Mutations in a nanobody designed against a YchJ-like domain

The starting design is a 121-residue nanobody that lies across a helix and neighbouring strands of its target, a YchJ-like middle NTF2-like domain-containing protein from Campylobacterota. All structures and outcomes described here are computed from models of the interface, and none is measured. Residues are numbered sequentially along each chain, without an antibody numbering scheme.

Target sequence: MKCYCKSGLDFSECCEPILRVQKPATTALSLMRSRYSAYCLGDVNYLQATTHDHTWSDEELKFIQDWADNSLWQHLEIIESSDDIVEFKAYYIFDHVQHLHHERSTFIKINDMYKYVDGEIYEDKVKFTNNQKCICGSGVKYKRCCLPKLKK

Starting nanobody: QVQLQESGGGLVQPGGSLRLSCAASGRSIVRYNASWFRQAPGKEREFVATARAPFISKFYADSVQGRFTVSRDNAKNTVYLQMNSLKPEDTAVYYCAISDFYDLDPDDTYWGQGTQVTVSS

The two are predicted to dock like this:
Amino acid sequence: MKCYCKSGLDFSECCEPILRVQKPATTALSLMRSRYSAYCLGDVNYLQATTHDHTWSDEELKFIQDWADNSLWQHLEIIESSDDIVEFKAYYIFDHVQHLHHERSTFIKINDMYKYVDGEIYEDKVKFTNNQKCICGSGVKYKRCCLPKLKK
Amino acid sequence: QVQLQESGGGLVQPGGSLRLSCAASGRSIVRYNASWFRQAPGKEREFVATARAPFISKFYADSVQGRFTVSRDNAKNTVYLQMNSLKPEDTAVYYCAISDFYDLDPDDTYWGQGTQVTVSS
Repeated sequence: MKCYCKSGLDFSECCEPILRVQKPATTALSLMRSRYSAYCLGDVNYLQATTHDHTWSDEELKFIQDWADNSLWQHLEIIESSDDIVEFKAYYIFDHVQHLHHERSTFIKINDMYKYVDGEIYEDKVKFTNNQKCICGSGVKYKRCCLPKLKK
Repeated sequence: QVQLQESGGGLVQPGGSLRLSCAASGRSIVRYNASWFRQAPGKEREFVATARAPFISKFYADSVQGRFTVSRDNAKNTVYLQMNSLKPEDTAVYYCAISDFYDLDPDDTYWGQGTQVTVSS
């Protein structure tokens, strides 16, 4: 199957080995992509393990788990990446509303392992309509692609 | 019902620092974005900074980028604004607000009463 992170690679050749801790993420970008895949899979333990110098409480982890599990993750677009920076746009649906998360994230490499440090969020003016082509890249309208996949 | 109480305001010289606190009660803020706004006399309220729930990610107005740091301690149900390199134009009443993480219900935005910050020589 194609990787959740929208790299175009098969999951087994992209994020899966990193998520299963068989290979380290060797770049900030590969860590970021693996964290996006973790959101798609609801793997909040991976998210905590790859966050530098921060420990979420049980209540915080439950919120992140609920967010990940109740969202339909549509698309990931990489705007810029470097040794320690990744700027990206993540598109998702929660409660039948399409959302955009636009962040410029900072990463650090410690003992040859990348970790997420923090990020700066941007607000974009984006209009979502049911008749537009779906942002997931299927080539069909949102109302005929991702909208029917939503839980009732 | 959630209630927000700001503290930490005061008079400071240009170049100085202040740390504002916003204590929330009545509801956990874990699921809410936490924001700071300010209003100078005769001006409209303007956005300062947001810490998104429960993430580390933050958003700043251009005028405070690099000088102010927003943070939150969800265990203490408290939001902070560290203000460094203060300028006279930072003089305002500073308000804490929490809002729905998804921005789905504008009636779920709660405001504090404000704390005065005055930057003057």

In CDR1, Ser28 hydrogen-bonds to Glu59 of the target helix, while Val30 and Arg31 rest on its Phe63. CDR2 spans both surfaces: Pro54 and Phe55 lie on the helix, Ser57 hydrogen-bonds to target Glu103, and Lys58 pairs its backbone with the strand at Gly119 and Ile121. In CDR3, Phe101 and Tyr102 meet an aromatic patch comprising target Phe63, Trp67, Tyr92 and Phe94. Each variant is compared with the reference, the best design up to that point, initially this one.

Variant 1 changes isoleucine 56 to arginine in CDR2 and phenylalanine 101 to valine in CDR3, for a predicted gain. Ile56 lay against target His54, Tyr116 and Asp118; the longer, polar arginine touches Thr51, Tyr116 and Asp118 and hydrogen-bonds to the backbone of His52 and Val117. Val101 keeps target Phe63 but releases Trp67, and the binder's Phe55 now reaches Trp73. Either mutation could be responsible, and both enter the reference.

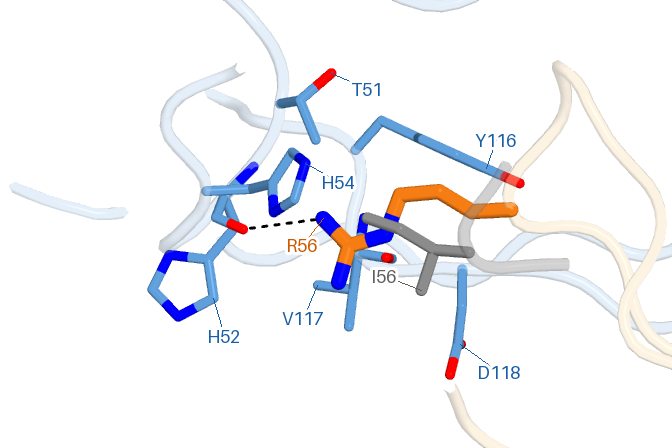
Isoleucine 56 to arginine near target His52, Tyr116, Val117 and Asp118, with the old side chain gray, the new one orange and target residues blue. Here and below, any dashes link polar atoms that lie close in one sampled model; the text follows the consensus of the predictions, so the two can differ.

Variant 2, alanine 53 to isoleucine with proline 54 to leucine in CDR2, makes essentially no predicted difference. Ile53 adds target Glu60 to alanine's contact with Phe63, whereas Leu54 keeps Trp67 but loses Phe63 and Ile64. The binder's Arg56 leaves Tyr116 and Val117 for a salt bridge with Glu60. These exchanges may cancel out, and the reference stands.

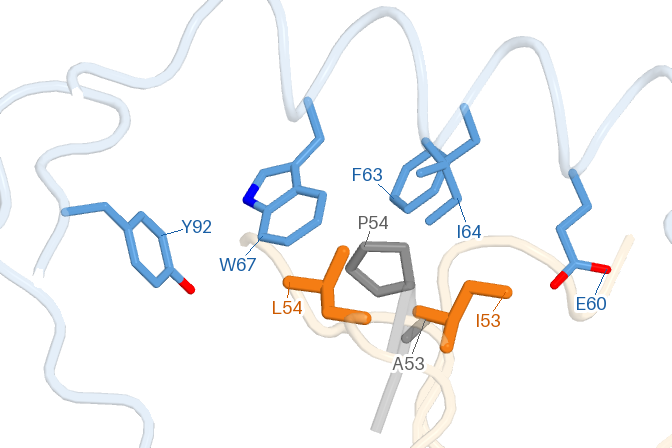
Alanine 53 to isoleucine and proline 54 to leucine beside target Glu60, Phe63, Ile64 and Trp67.

In variant 3, mutating arginine 56 to glycine brings a large predicted loss. The complex cannot be modelled reliably, so no new contacts can be described. Glycine removes the side chain that reached the target's backbone and Asp118, and it may also make CDR2 too flexible.

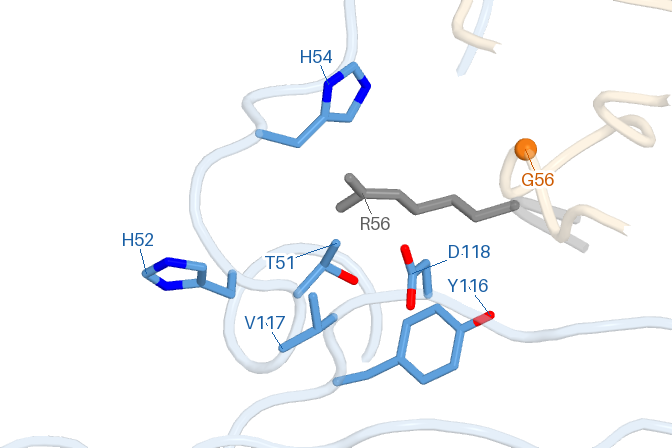
Arginine 56 to glycine, with target His52, Tyr116, Val117 and Asp118.

Variant 4 takes tyrosine 102 to phenylalanine in CDR3 and registers a predicted loss. Without the hydroxyl, the hydrogen bond to target Asp66 disappears, and the ring exchanges Phe63 for Trp67 and Tyr92 while keeping Phe94. The binder's Phe55 also loses Trp73 and His101, so the cost may lie partly in how CDR2 is seated.

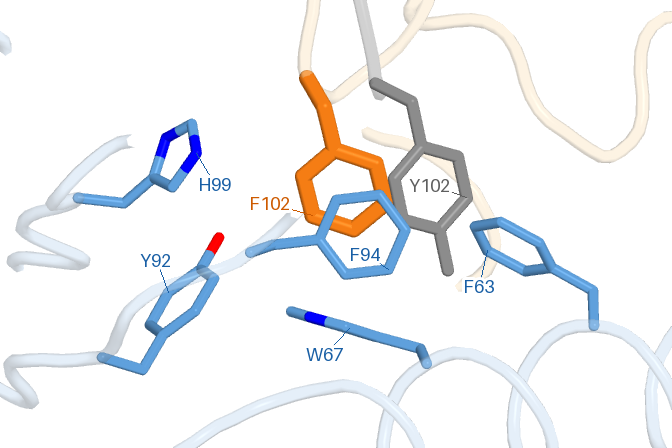
Tyrosine 102 to phenylalanine among target Phe63, Trp67, Tyr92 and Phe94, with the old binder laid onto the new pose.

Arginine 31 to serine in CDR1 and arginine 56 to histidine in CDR2 make up variant 5, a large predicted loss. No dependable pose emerges. Serine is probably too short to replace Arg31 on target Phe63, and histidine lacks arginine's reach toward the target backbone, but the two effects cannot be separated.

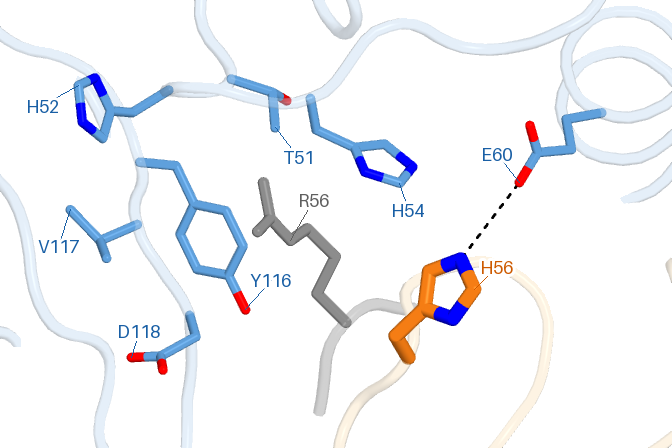
Arginine 56 to histidine, with target His52, Glu60, Tyr116 and Asp118.

Variant 6 combines arginine 56 to glycine with valine 101 to phenylalanine, and the predicted loss is large. Gly56 makes no persistent contact. Phe101 regains target Trp67, while the binder's Pro54 and Phe55 both lose it and Phe55 also leaves Tyr39. This suggests that the CDR3 ring competes with CDR2 for the tryptophan, although the glycine alone could account for the result.

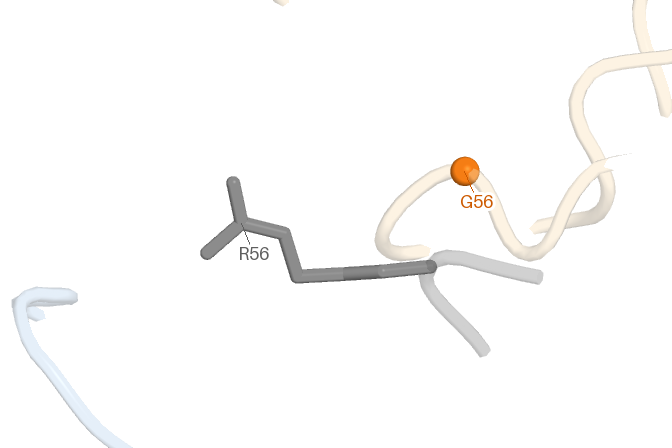
Arginine 56 to glycine, with the old binder laid onto the new pose and no target residue close enough to draw.

For variant 7, arginine 31 to lysine in CDR1 and phenylalanine 59 to tyrosine in CDR2 yield a predicted loss. Lys31 still touches target Phe63, and Tyr59 still lies on Ile121 and Glu123, with no hydrogen bond from its added hydroxyl. The binder's Ala53 slips off Phe63, but otherwise the contacts offer little explanation.

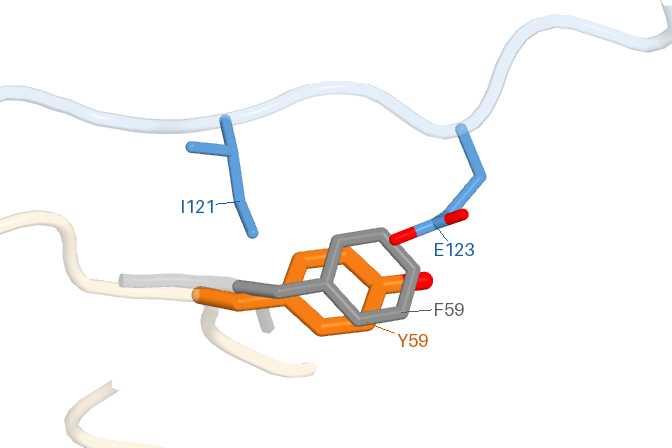
Phenylalanine 59 to tyrosine next to target Ile121 and Glu123.

Variant 8 pairs arginine 56 to asparagine with tyrosine 102 to phenylalanine, giving a predicted loss. The shorter Asn56 only grazes target Asp118 and makes none of arginine's backbone hydrogen bonds. Phe102 gains Trp67 but gives up the bond to Asp66, and the binder's Phe55 again leaves Trp73 and His101. Since Phe102 alone is also unfavorable in this background, the asparagine's share is uncertain.

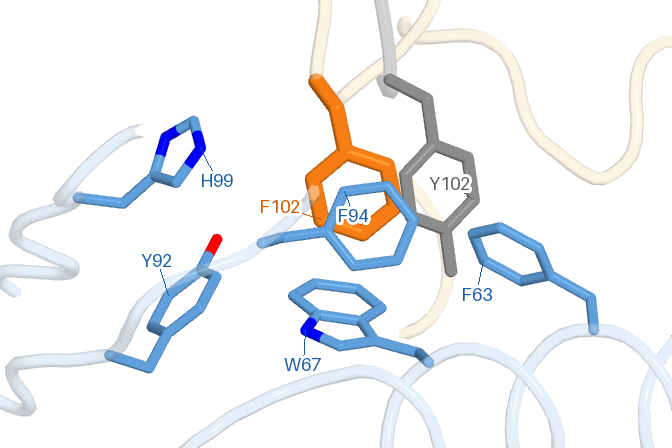
Tyrosine 102 to phenylalanine near target Phe63, Trp67 and Phe94, with the old binder laid onto the new pose.

In variant 9, a single CDR2 mutation, arginine 52 to aspartate, produces a large predicted gain. Arg52 only brushed target Ile121, and Asp52 sits against it. Elsewhere on the binder, Phe55 reaches Tyr92, Ser57 hydrogen-bonds to Tyr116, and Arg56 trades Thr51, Tyr116 and Val117 for a salt bridge with Glu60. Much of this also occurs in variant 2 without benefit, so the contacts are an incomplete explanation. A short acidic residue may help settle a loop that also carries Arg56 and Lys58. This variant becomes the reference.

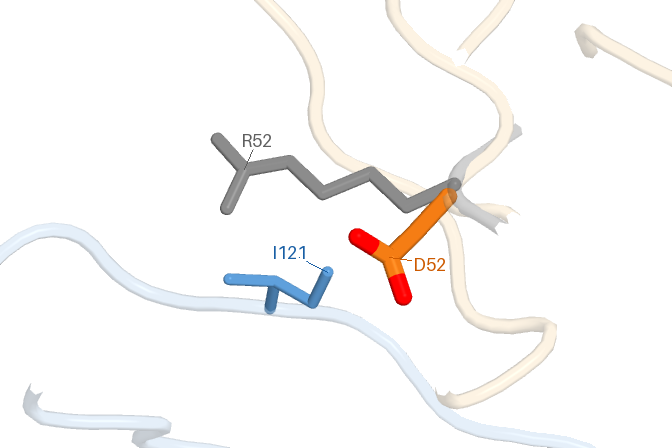
Arginine 52 to aspartate beside target Ile121.

Variant 10 introduces proline 54 to valine together with tyrosine 102 to phenylalanine, and the outcome is a predicted gain. Val54 retains proline's contacts with target Phe63 and Trp67. Phe102 loses tyrosine's hydrogen bond, by now made to the Trp67 backbone, and nestles among Phe63, Asp66, Trp67 and Phe94. The earlier loss with Phe102 alone hints that valine helps, but Asp52 has arrived since, so neither mutation can be credited separately. Both are carried into the reference.

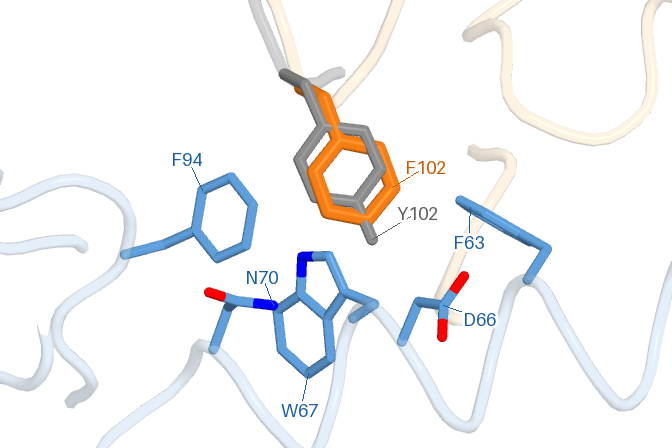
Tyrosine 102 to phenylalanine among target Phe63, Asp66, Trp67 and Phe94.

Returning valine 101 to phenylalanine in variant 11 causes a large predicted loss. Val101 touches target Phe63 and Phe94, whereas the ring takes Phe63 and Trp67. Although the binder's Phe102 and Leu104 pick up contacts, its Phe55 loses Tyr39 and Trp73. The bulkier residue seems to unseat CDR2, which suggests that valine contributes to the gain in variant 1.

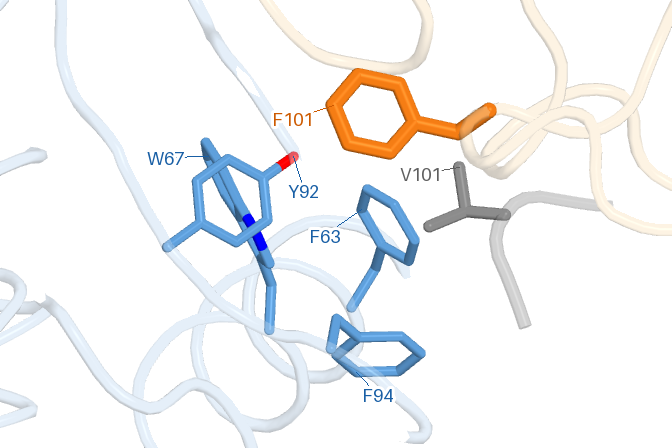
Valine 101 to phenylalanine near target Phe63, Trp67, Tyr92 and Phe94.

Variant 12 mutates valine 54 to tryptophan, at a large predicted loss. The indole touches the same target residues, Phe63 and Trp67, but the binder's Phe55 loses Trp73, Ser57 rests less closely on Glu103, and Val101 leaves Phe94. Tryptophan is probably too large here and pushes its neighbours away.

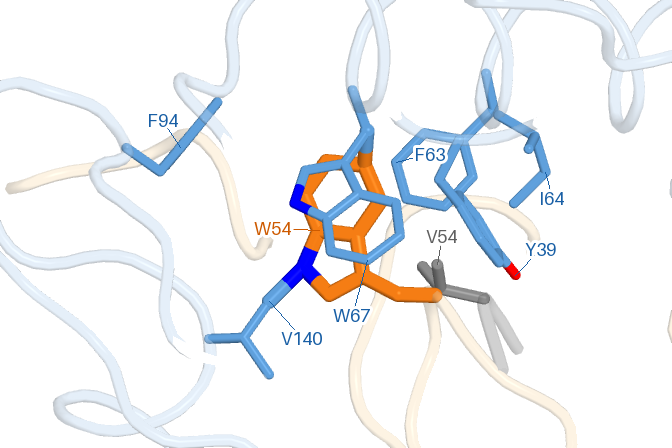
Valine 54 to tryptophan, with target Tyr39, Phe63, Ile64 and Trp67.

With valine 54 to proline and valine 101 to phenylalanine, variant 13 shows a large predicted loss. The nanobody shifts on the target. Pro54 leaves Trp67 for Glu60 and Ile64 while keeping Phe63, and Phe101 trades Phe94 for Trp67. The binder's Phe55 moves from Tyr39, Trp73 and His101 onto Phe63 and Ile64. Once more, a ring at position 101 coincides with a displaced Phe55.

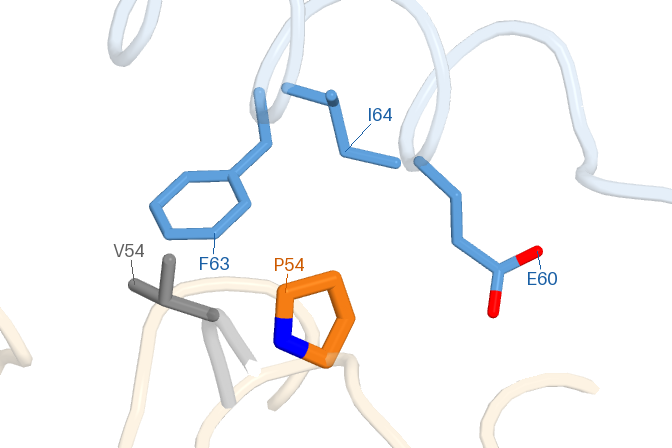
Valine 54 to proline near target Glu60, Phe63 and Ile64, with the old binder laid onto the new pose.

Variant 14 changes serine 28 to threonine and asparagine 33 to aspartate in CDR1, with no appreciable predicted gain or loss. Threonine preserves the hydroxyl and its hydrogen bond to target Glu59, adding some packing against that residue. Position 33 has no lasting target contact in either form. The reference is kept.

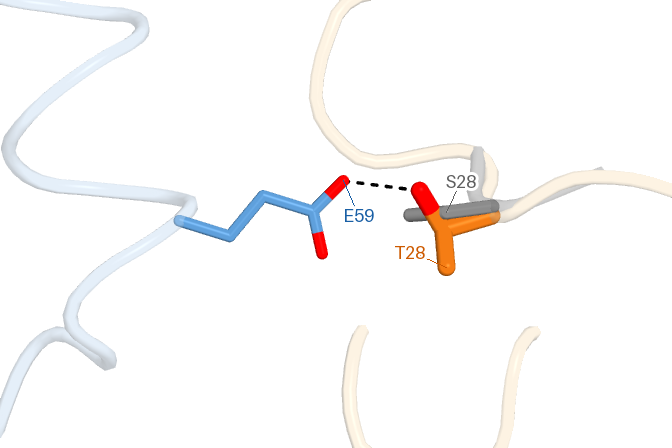
Serine 28 to threonine beside target Glu59, with the old binder laid onto the new pose.

In variant 15, serine 57 to proline in CDR2 and leucine 104 to methionine in CDR3 lead to a large predicted loss. Pro57 still touches target Glu103, Gly119 and Ile121 but cannot donate serine's hydrogen bond to Glu103, and the adjacent Lys58 loses its backbone bond to Gly119. Met104 touches Asp95 as leucine does. Proline is therefore the likelier cause, although it is not tested alone.

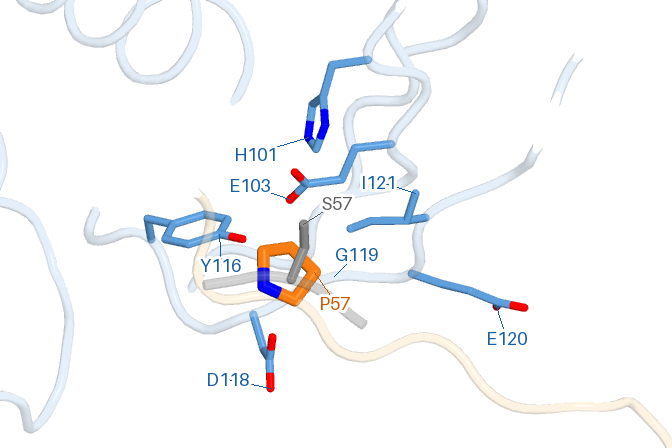
Serine 57 to proline, with target Glu103, Gly119 and Ile121.

Variant 16 carries valine 30 to phenylalanine in CDR1 and valine 54 to proline in CDR2, and incurs a large predicted loss. Phe30 meets the same target residues as valine, Glu59, Glu60 and Phe63, but the neighbouring Ser28 loses its hydrogen bond to Glu59. Pro54 keeps Trp67 and loses Phe63. The ring may crowd the helix, though the proline could also contribute.

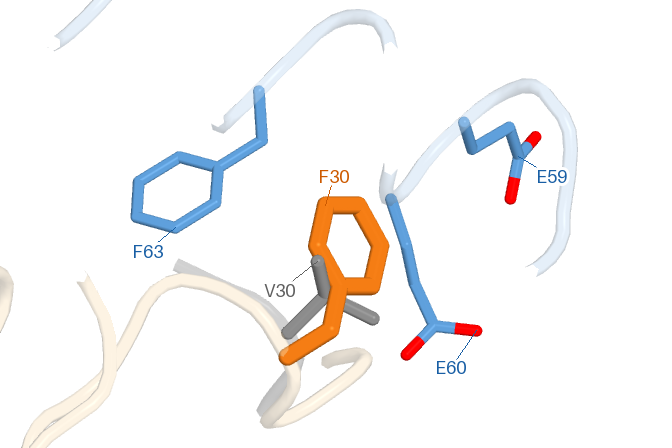
Valine 30 to phenylalanine against target Glu59, Glu60 and Phe63.

Aspartate 52 to isoleucine and valine 54 to alanine, both in CDR2, give variant 17 a predicted loss. Ile52 lies against target Ile121, which Asp52 only skims in this reference, and Ala54 still reaches Phe63 and Trp67. The binder's Ser57, however, loses its packing on Glu103 and Gly119. Extra hydrophobic contact at position 52 apparently does not make up for removing the charge, shrinking residue 54, or both.

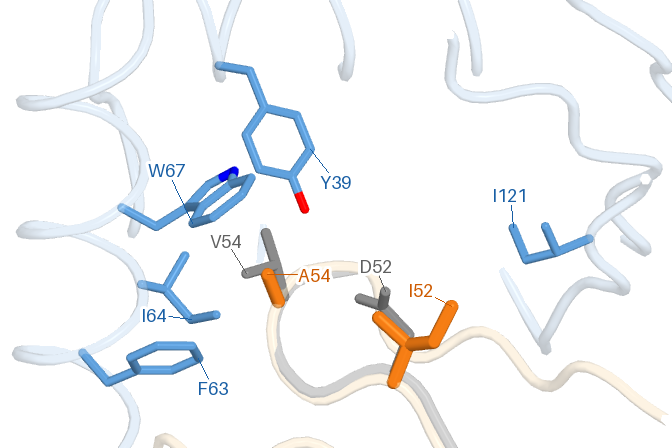
Aspartate 52 to isoleucine and valine 54 to alanine, with target Phe63, Trp67 and Ile121.

The best design overall is variant 10, a large predicted gain over the start, with a confidently modelled interface. It carries arginine 52 to aspartate, proline 54 to valine, isoleucine 56 to arginine, phenylalanine 101 to valine and tyrosine 102 to phenylalanine.

Final nanobody: QVQLQESGGGLVQPGGSLRLSCAASGRSIVRYNASWFRQAPGKEREFVATADAVFRSKFYADSVQGRFTVSRDNAKNTVYLQMNSLKPEDTAVYYCAISDVFDLDPDDTYWGQGTQVTVSS

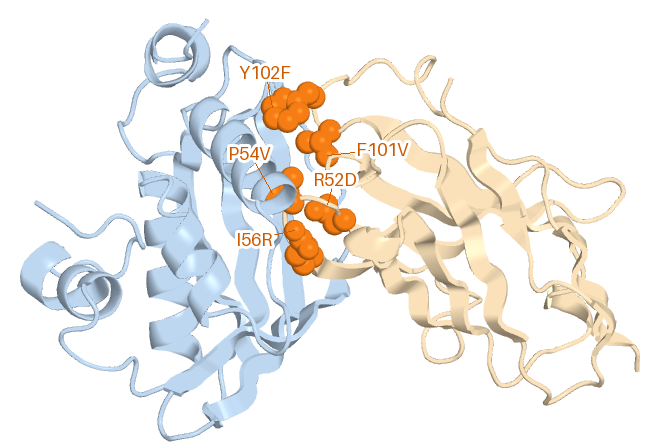
The whole final complex, with the target pale blue, the binder pale orange and the side chains that differ from the start as orange spheres.

The predictions favor a binder that covers target Phe63, Trp67 and Phe94 with compact hydrophobic residues, valine at positions 54 and 101, alongside an aromatic ring at 102. This arrangement appears to leave the binder's Phe55 room to lie among target Tyr39, Trp67, Trp73, Tyr92 and His101. Polar contacts flank that core: serine or threonine at 28 bonds to target Glu59, framework Asn74 to Glu60, and Ser57 to Glu103, while Lys58 forms a salt bridge with Asp118 and pairs with the backbone of Gly119 and Ile121. Aspartate is favored over arginine at 52, and arginine over glycine at 56, although neither favored residue holds a steady target contact in the final model, so their roles may be indirect. The predictions argue against tryptophan at 54, phenylalanine at 101 and glycine at 56 and, less certainly because they are tested only in pairs, against proline at 57 and phenylalanine at 30.